The starting design was a nanobody set against a DNA-binding response regulator of the OmpR family from Alphaproteobacteria.

Target sequence: MTHALIIDDNMIFSHSVQKRLEGIGFRSFDKTWTEAQALTAADRRNPDLIVIGDDVEEGSALRAAQAITEKVPVPVLMVTADPIRAKLAIEDQGTVKGPFLLNQIEEAVKQARHVSPRSLDE

Starting nanobody: QVQLQESGGGLVQAGGSLRLSCAASGTTFRIFAMGWYRQAPGKERELVASILDDGRTDYADSVKGRFTISRDNAKNTVYLQMNSLKPEDTAVYYCAVYLDDPSSTSFTFDYWGQGTQVTVSS

Structure prediction before any mutation:
Amino acid sequence: MTHALIIDDNMIFSHSVQKRLEGIGFRSFDKTWTEAQALTAADRRNPDLIVIGDDVEEGSALRAAQAITEKVPVPVLMVTADPIRAKLAIEDQGTVKGPFLLNQIEEAVKQARHVSPRSLDE
Amino acid sequence: QVQLQESGGGLVQAGGSLRLSCAASGTTFRIFAMGWYRQAPGKERELVASILDDGRTDYADSVKGRFTISRDNAKNTVYLQMNSLKPEDTAVYYCAVYLDDPSSTSFTFDYWGQGTQVTVSS
């Protein structure tokens, strides 16, 4: 089952991400725009992937993604429209991969799916 | 090449109403989002309202309850009904569209009209 949680308040962003993910086999989506909505959605149905926008100054999407991943190990990708930010921010994100440009999402997801959690109790 | 034609601007007294229209042509891509931006003299362009192809809408706080965006998907036309107009609504209003182009890296409206002047006198 391939379910994605998208966290951003820009509906064009969420639509664009959903369309790219549909092209690689994701079948269901939660599109959320607040931290509370994202936490509620993840509690209802664990995501197989989290995608967030790159607005780190507000921090609510990043905080939600971090809280969810502490509970359920799941890849988190950050997406940006800014190619300069895509180059500069990767090393600063720790557990979050990216930021990626929209046209890089497919490859980023492939790489994230091949990275397993280190836990042996899966 | 997308062509956008705005109409419906003009001079109106405070408390009055105007209806803007914008027809889009010249593309084979589905138009995912349509919207209205405005720019007052000396100010940056701001989003006024947007509408997705499924009817979902978003509004700037300053116009909520007074403006209504709608679209006719068969005609690729977006409308902005502006009621209870105030002098601070005076601006050039621009129609904008976002195409559902899978190769795009943009999360923002890419195509813009020439603008139509709205002037609200007190």
């Amino acid at each position: 089952m391939t379910h994605a949680l998208i966290i951003d308040d820009n509906m064009i962003f969420s639509h664009s991400v959903q369309k790219r993910l549909e092209g690689i086999g994701f079948r269901s989506f939660d599109k959320t725009w607040t931290e509370a909505q994202a936490l509620t959605a993840a509690d209802r149905r664990n995501p197989d992937l989290i995608v967030i926008g790159d607005d780190v100054e507000e921090g609510s999407a990043l905080r939600a993604a971090q809280a969810i991943t502490e509970k359920v190990p799941v890849p988190v990708l950050m997406v940006t429209a800014d190619p300069i930010r895509a180059k500069l921010a990767i090393e600063d994100q720790g557990t979050v991969k990216g930021p990626f440009l929209l046209n890089q999402i497919e490859e980023a997801v492939k790489q994230a799916r091949h990275v397993s959690p280190r836990s042996l109790d899966e | 090449q997308v062509q956008l034609q705005e109409s419906g601007g003009g001079l109106v007294q405070a408390g009055g109403s105007l209806r803007l229209s914008c027809a889009a042509s010249g593309t084979t891509f589905r138009i995912f989002a349509m919207g209205w931006y405005r720019q007052a003299p000396g100010k940056e362009r701001e989003l006024v309202a947007s509408i997705l192809d499924d009817g979902r809408t978003d509004y700037a706080d300053s116009v909520k309850g007074r403006f209504t965006i709608s679209r006719d998907n068969a005609k690729n036309t977006v409308y902005l009904q502006m009621n209870s107009l105030k002098p601070e609504d005076t601006a050039v209003y621009y129609c904008a569209v976002y195409l559902d182009d899978p190769s795009s890296t943009s999360f923002t409206f890419d195509y813009w009209g020439q603008g139509t002047q709205v002037t609200v006198s007190s």

Residues are numbered sequentially along each chain, not by an antibody scheme. All structures were computed, and each effect reported here rests on a model's rating of the predicted interface, not on measurement.

The nanobody's Phe32, Ala33, Tyr98 and Phe109 gathered around Ile12 on a target helix, with Leu52 against the neighbouring Met11. In CDR3, Phe107 nestled among the target's Phe13, Val79, Thr80, Ala81 and Leu102. Each mutant was made from, and compared with, the best design so far, called the template. Mutated residues always belong to the nanobody.

## Arg30Ser and Tyr98Asp

Arg30 in CDR1 lay near the target's like-charged Lys19, while Tyr98 in CDR3 packed against Ile12 and hydrogen-bonded to Ser16. Replacing both brought a large predicted loss. The model could not place the mutant reliably. A carboxylate beside hydrophobic Ile12 may have been costly, though the two mutations were not separated.

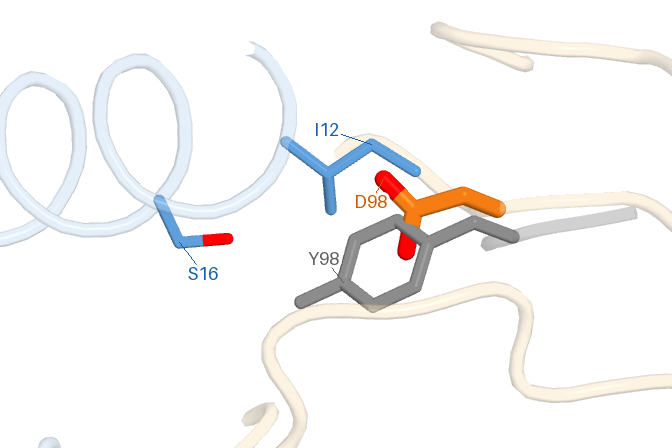
Tyr98Asp beside Ile12 and Ser16, with the old side chain in gray, the new one in orange and target residues in blue. Throughout, dashed lines are the polar contacts of just the one model drawn; the description keeps to bonds found in a majority of the models.

## Tyr98Asp and Pro102Gly

The same mutation at Tyr98 was paired with one at CDR3's Pro102, whose backbone hydrogen-bonded to the target's Arg20. This mutant came out far behind in the prediction, with no dependable binding mode. Suspicion fell on the shared aspartate, although glycine could also have loosened the loop.

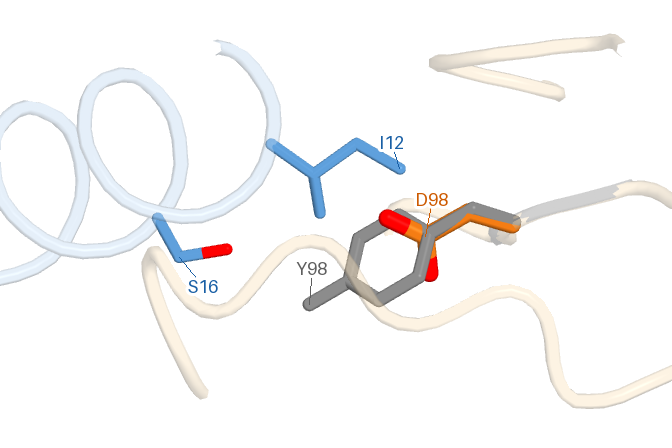
Tyr98Asp overlaid on the template's pose, with target Ile12 and Ser16.

## Tyr98Asn and Ser103Asp

Here Tyr98, the partner of Ile12 and Ser16, changed together with Ser103, a CDR3 residue that grazed the target's Arg20. The prediction was essentially unchanged, and the template stayed. Asn98 still packed against Ile12 but missed Ser16, while Asp103 made a backbone hydrogen bond to the target's Asn103. A neutral amide may sit here more easily than a charge, or the new bond may have offset a loss.

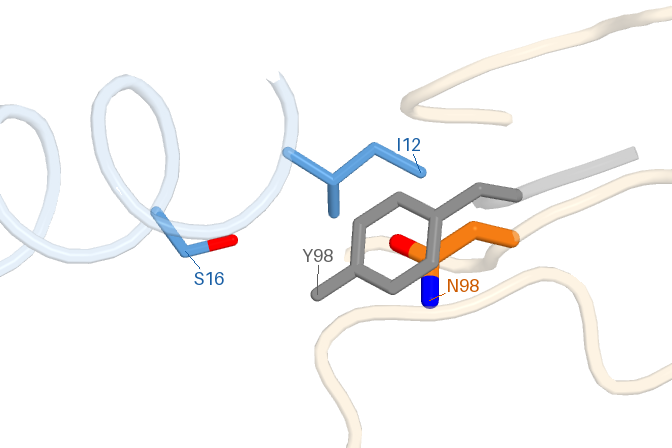
Tyr98Asn with target Ile12 and Ser16.

## Arg30Tyr and Arg56Leu

Both arginines sat near target lysines, Arg30 by Lys19 and CDR2's Arg56 by Lys31. Exchanging them made no real difference to the prediction, and neither mutation was kept. Leu56 packed against Met11, whereas Tyr30 found no lasting partner. The like-charge pairs apparently cost little.

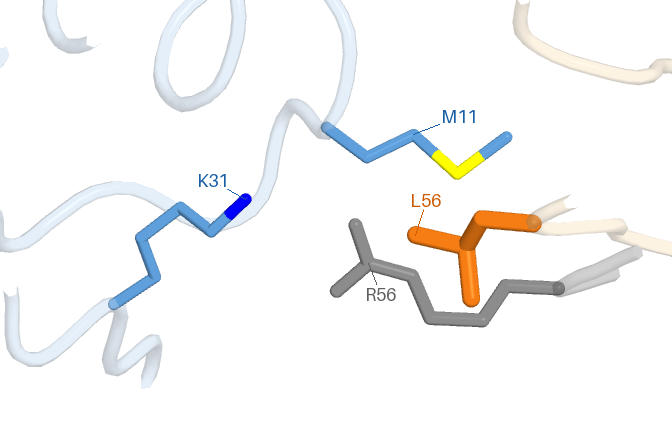
Arg56Leu with target Met11 and Lys31.

## Asp101Asn and Ser104Gln

In CDR3, Asp101 had no consistent target contact, and the backbone of Ser104 hydrogen-bonded to Arg20. The pair gave a predicted gain and became the template. Asn101 now made a backbone bond to Arg20, and the longer Gln104 reached the target's Leu102. The loop may have settled more snugly, but neither mutation could be credited alone.

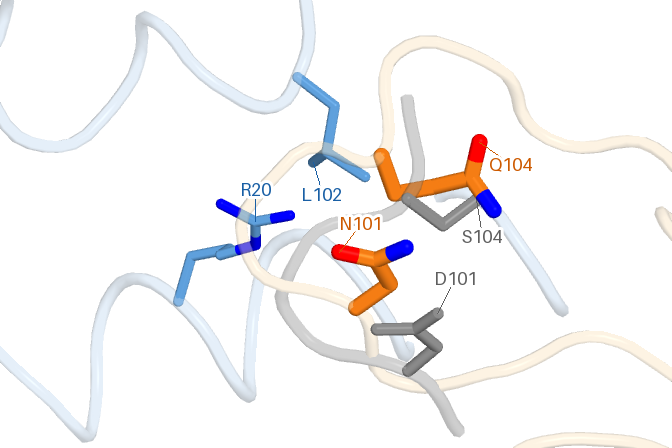
Ser104Gln and Asp101Asn with target Arg20 and Leu102.

## Pro102Gly

Pro102, still bonded through its backbone to the target's Arg20, was now mutated by itself. Glycine was predicted to destabilize the complex, leaving the pose uncertain. Since glycine offers the same carbonyl, proline's contribution was probably to hold the loop in shape.

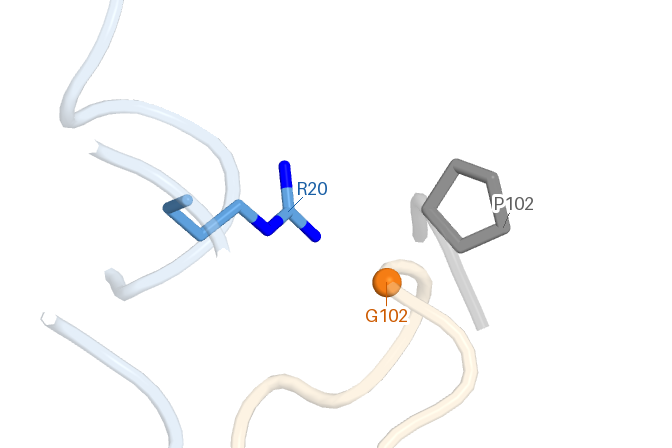
Pro102Gly with target Arg20.

## Asp53His and Arg56Met

In this template, CDR2's Asp53 hydrogen-bonded to the target's His15, and Arg56 remained near Lys31. The result was a large predicted loss, without a trustworthy pose. Leucine had been tolerated at 56, so the bulkier, non-acidic histidine at 53 was the likelier cause, though it was not tested alone.

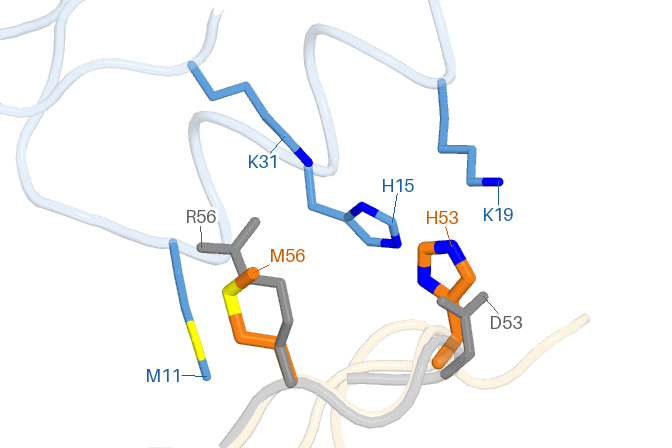
Arg56Met and Asp53His overlaid on the template's pose, with target Met11, His15, Lys19 and Lys31.

## Thr57Ile and Tyr98Val

Thr57 in CDR2 only brushed the target's Met11, and Tyr98 rested on Ile12. The mutant came out behind in the prediction and could not be placed with confidence. Short, branched, nonpolar valine may have been a poor stand-in for tyrosine, but Ile57 could have contributed.

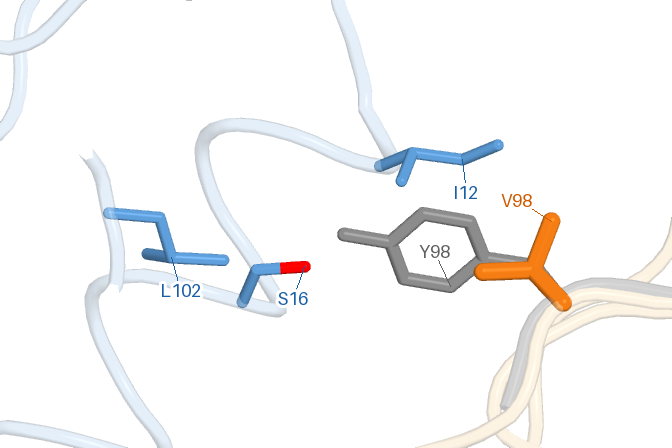
Tyr98Val overlaid on the template's pose, with target Ile12, Ser16 and Leu102.

## Ser103Phe

The backbone of the nanobody's Ser103 now hydrogen-bonded to the target's Asn103. Phenylalanine left the prediction about level and was not retained. It only skimmed Arg20 and Asn103, suggesting a peripheral position with no pocket for a ring.

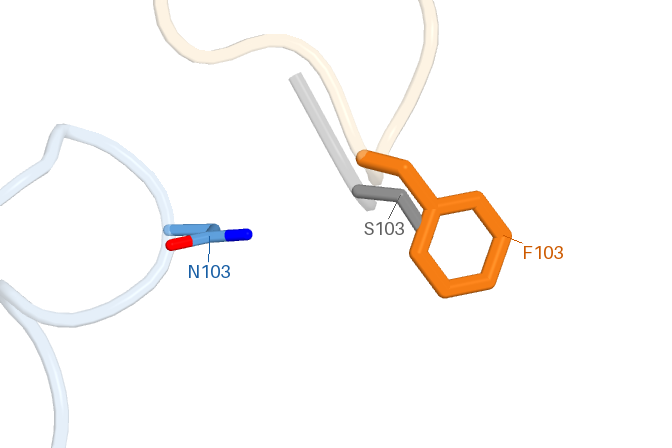
Ser103Phe with target Asn103.

## Arg56Ser and Thr105Arg

Arg56 lay near the target's Lys31, and Thr105 in CDR3 packed against its Leu101 and Asn103. Together the mutations were predicted to destabilize the complex severely. No reliable pose emerged. A long, charged arginine may not have fitted where threonine sat, although the serine's share was unknown.

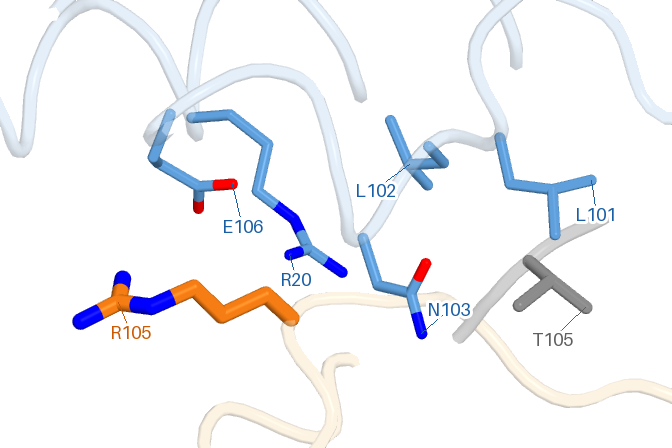
Thr105Arg overlaid on the template's pose, with target Arg20, Leu101, Leu102, Asn103 and Glu106.

## Tyr98Ile and Ser106Val

Tyr98 packed against Ile12, while CDR3's Ser106 made only glancing contact with the target's Ala81 and Leu102. A predicted loss followed, and the binding mode was unresolved. As with valine at 98, hydrophobicity alone seemed insufficient, though Val106 might also have disturbed the loop.

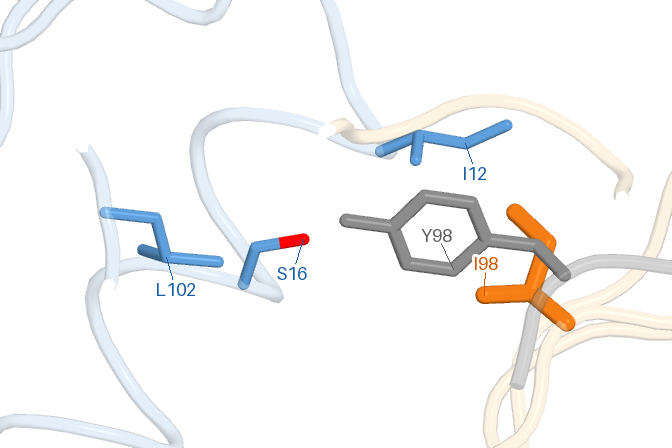
Tyr98Ile overlaid on the template's pose, with target Ile12, Ser16 and Leu102.

## Ser50Tyr and Ser103Gln

Ser50 in CDR2 scarcely reached the target's Met11, and Ser103 had its backbone bond to Asn103. This mutant came out ahead in the prediction, and both mutations were carried forward. Tyr50 packed against Met11 and Ile12, while the nanobody's Asp58 lost contact with Met11 and Gln103 only brushed Asn103. The ring plausibly filled space that serine had left empty, but its effect was not isolated.

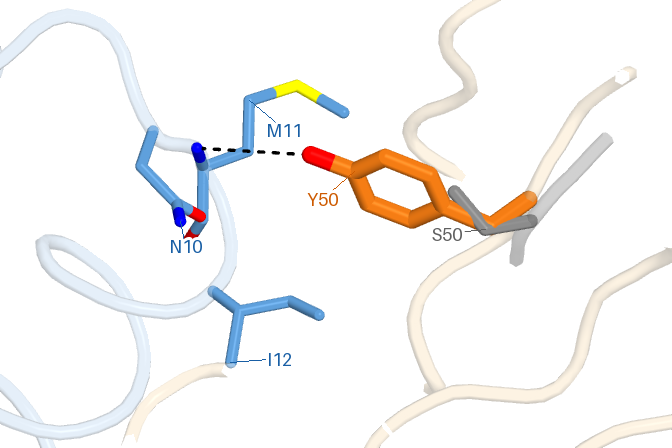
Ser50Tyr with target Asn10, Met11 and Ile12.

## Ala33Ile

Ala33 in CDR1 touched the target's Ile12 with its methyl group. Isoleucine produced a large predicted gain and joined the template. It too packed against Ile12, probably filling the gap more fully. Its neighbours also rearranged: Tyr50 left Ile12 to pack against and hydrogen-bond with His15, Asp53 and Arg56 lost their hydrogen bonds to His15, and Asp53 formed a salt bridge with Lys19.

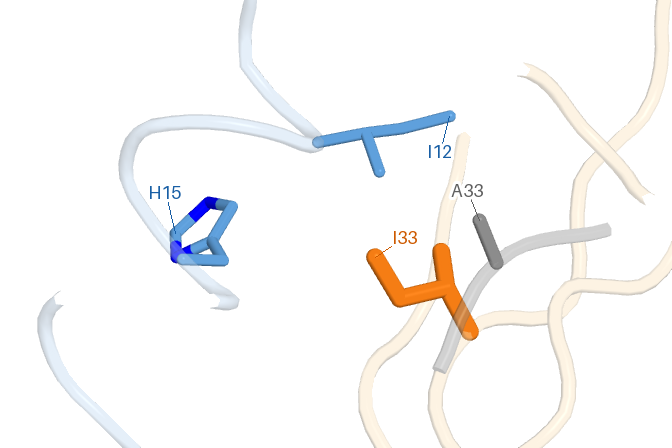
Ala33Ile with target Ile12 and His15.

## Leu52Asp and Phe109Leu

Leu52 in CDR2 now leaned on the target's His15, and Phe109 in CDR3 covered Met11 and Ile12. In the prediction the mutant fell far behind, with no convincing pose. Either the charge at a packing position or the smaller side chain at 109 could have broken up the hydrophobic cluster.

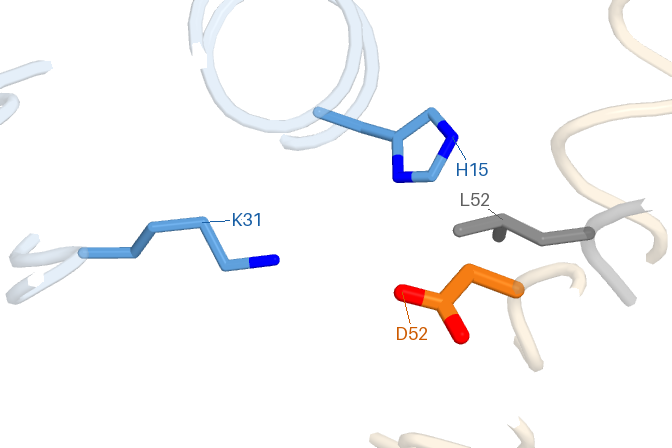
Leu52Asp overlaid on the template's pose, with target His15 and Lys31.

## Tyr98Phe

Tyr98 packed against Ile12 and, in this template, hydrogen-bonded to Ser16. Removing just its hydroxyl was predicted to destabilize the complex. Phe98 kept Ile12 but lost Ser16. Arg56 gained a salt bridge to the target's Glu22 and Phe107 touched Ser16, yet Pro102, Gln104 and Thr105 lost their contacts with Arg20, Leu102 and Leu101, respectively. The hydroxyl may have helped position CDR3, although the earlier asparagine mutant had managed without the Ser16 bond.

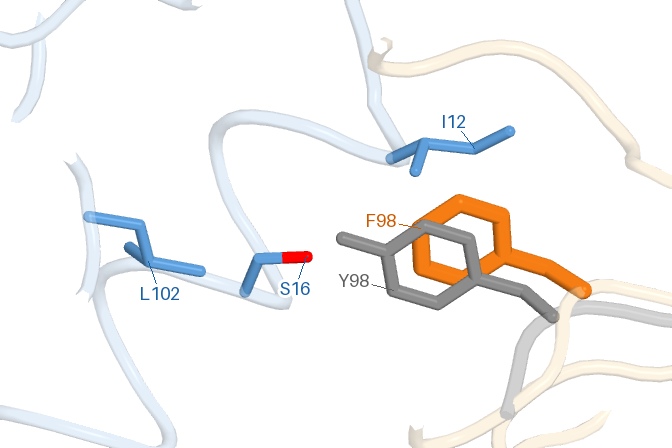
Tyr98Phe with target Ile12, Ser16 and Leu102.

## Asp53Thr

Asp53 formed the salt bridge with the target's Lys19. Threonine had no appreciable predicted effect, and the template was kept. Thr53 made no persistent contact, so the bridge apparently added little, as is common for ion pairs exposed to water.

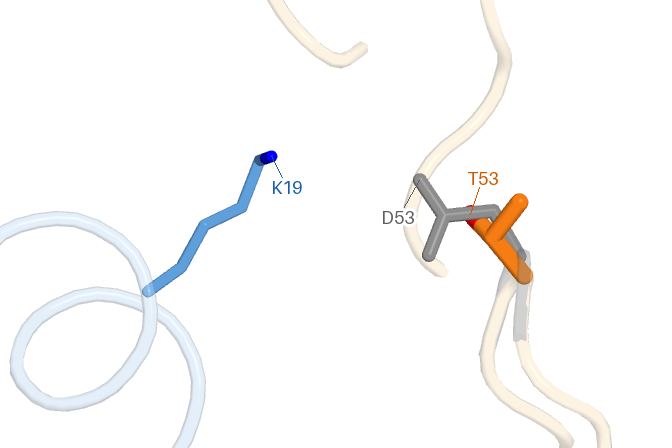
Asp53Thr with target Lys19.

## The final design and what the predictions favor

The best design carried Ala33Ile, Ser50Tyr, Asp101Asn, Ser103Gln and Ser104Gln. It came out far ahead of the start in the prediction, with a confidently modelled interface.

Final nanobody: QVQLQESGGGLVQAGGSLRLSCAASGTTFRIFIMGWYRQAPGKERELVAYILDDGRTDYADSVKGRFTISRDNAKNTVYLQMNSLKPEDTAVYYCAVYLDNPQQTSFTFDYWGQGTQVTVSS

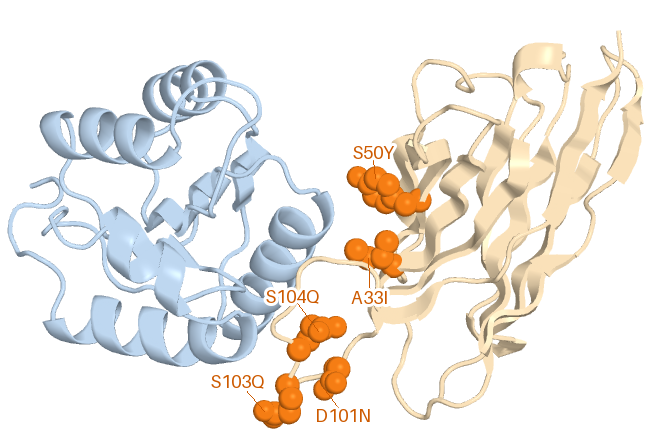
The final complex, with the target in pale blue, the nanobody in pale orange and the side chains that differ from the start as orange spheres.

The predictions favored close packing around the target's Met11, Ile12 and His15. Isoleucine at nanobody position 33 had the clearest support, alongside Tyr50, Leu52 and Phe109. Position 98 did best with a neutral side chain bearing a polar group: tyrosine, or asparagine in one double mutant.

In CDR3, the predictions favored a rigid Pro102 by the target's Arg20 and retained a compact Thr105 against Leu101, with Gln104 on Leu102. Phe107, never mutated, remained lodged between the target's Phe13 and Leu102. Positions 30, 53, 56 and 103 each tolerated some substitution, and tuning charges near the target's lysines brought no predicted gain.

The clearest things to avoid were glycine at 102 and phenylalanine at 98. Double mutants also argued against aspartate at 52 or 98, branched aliphatic residues at 98, histidine at 53, arginine at 105 and leucine at 109.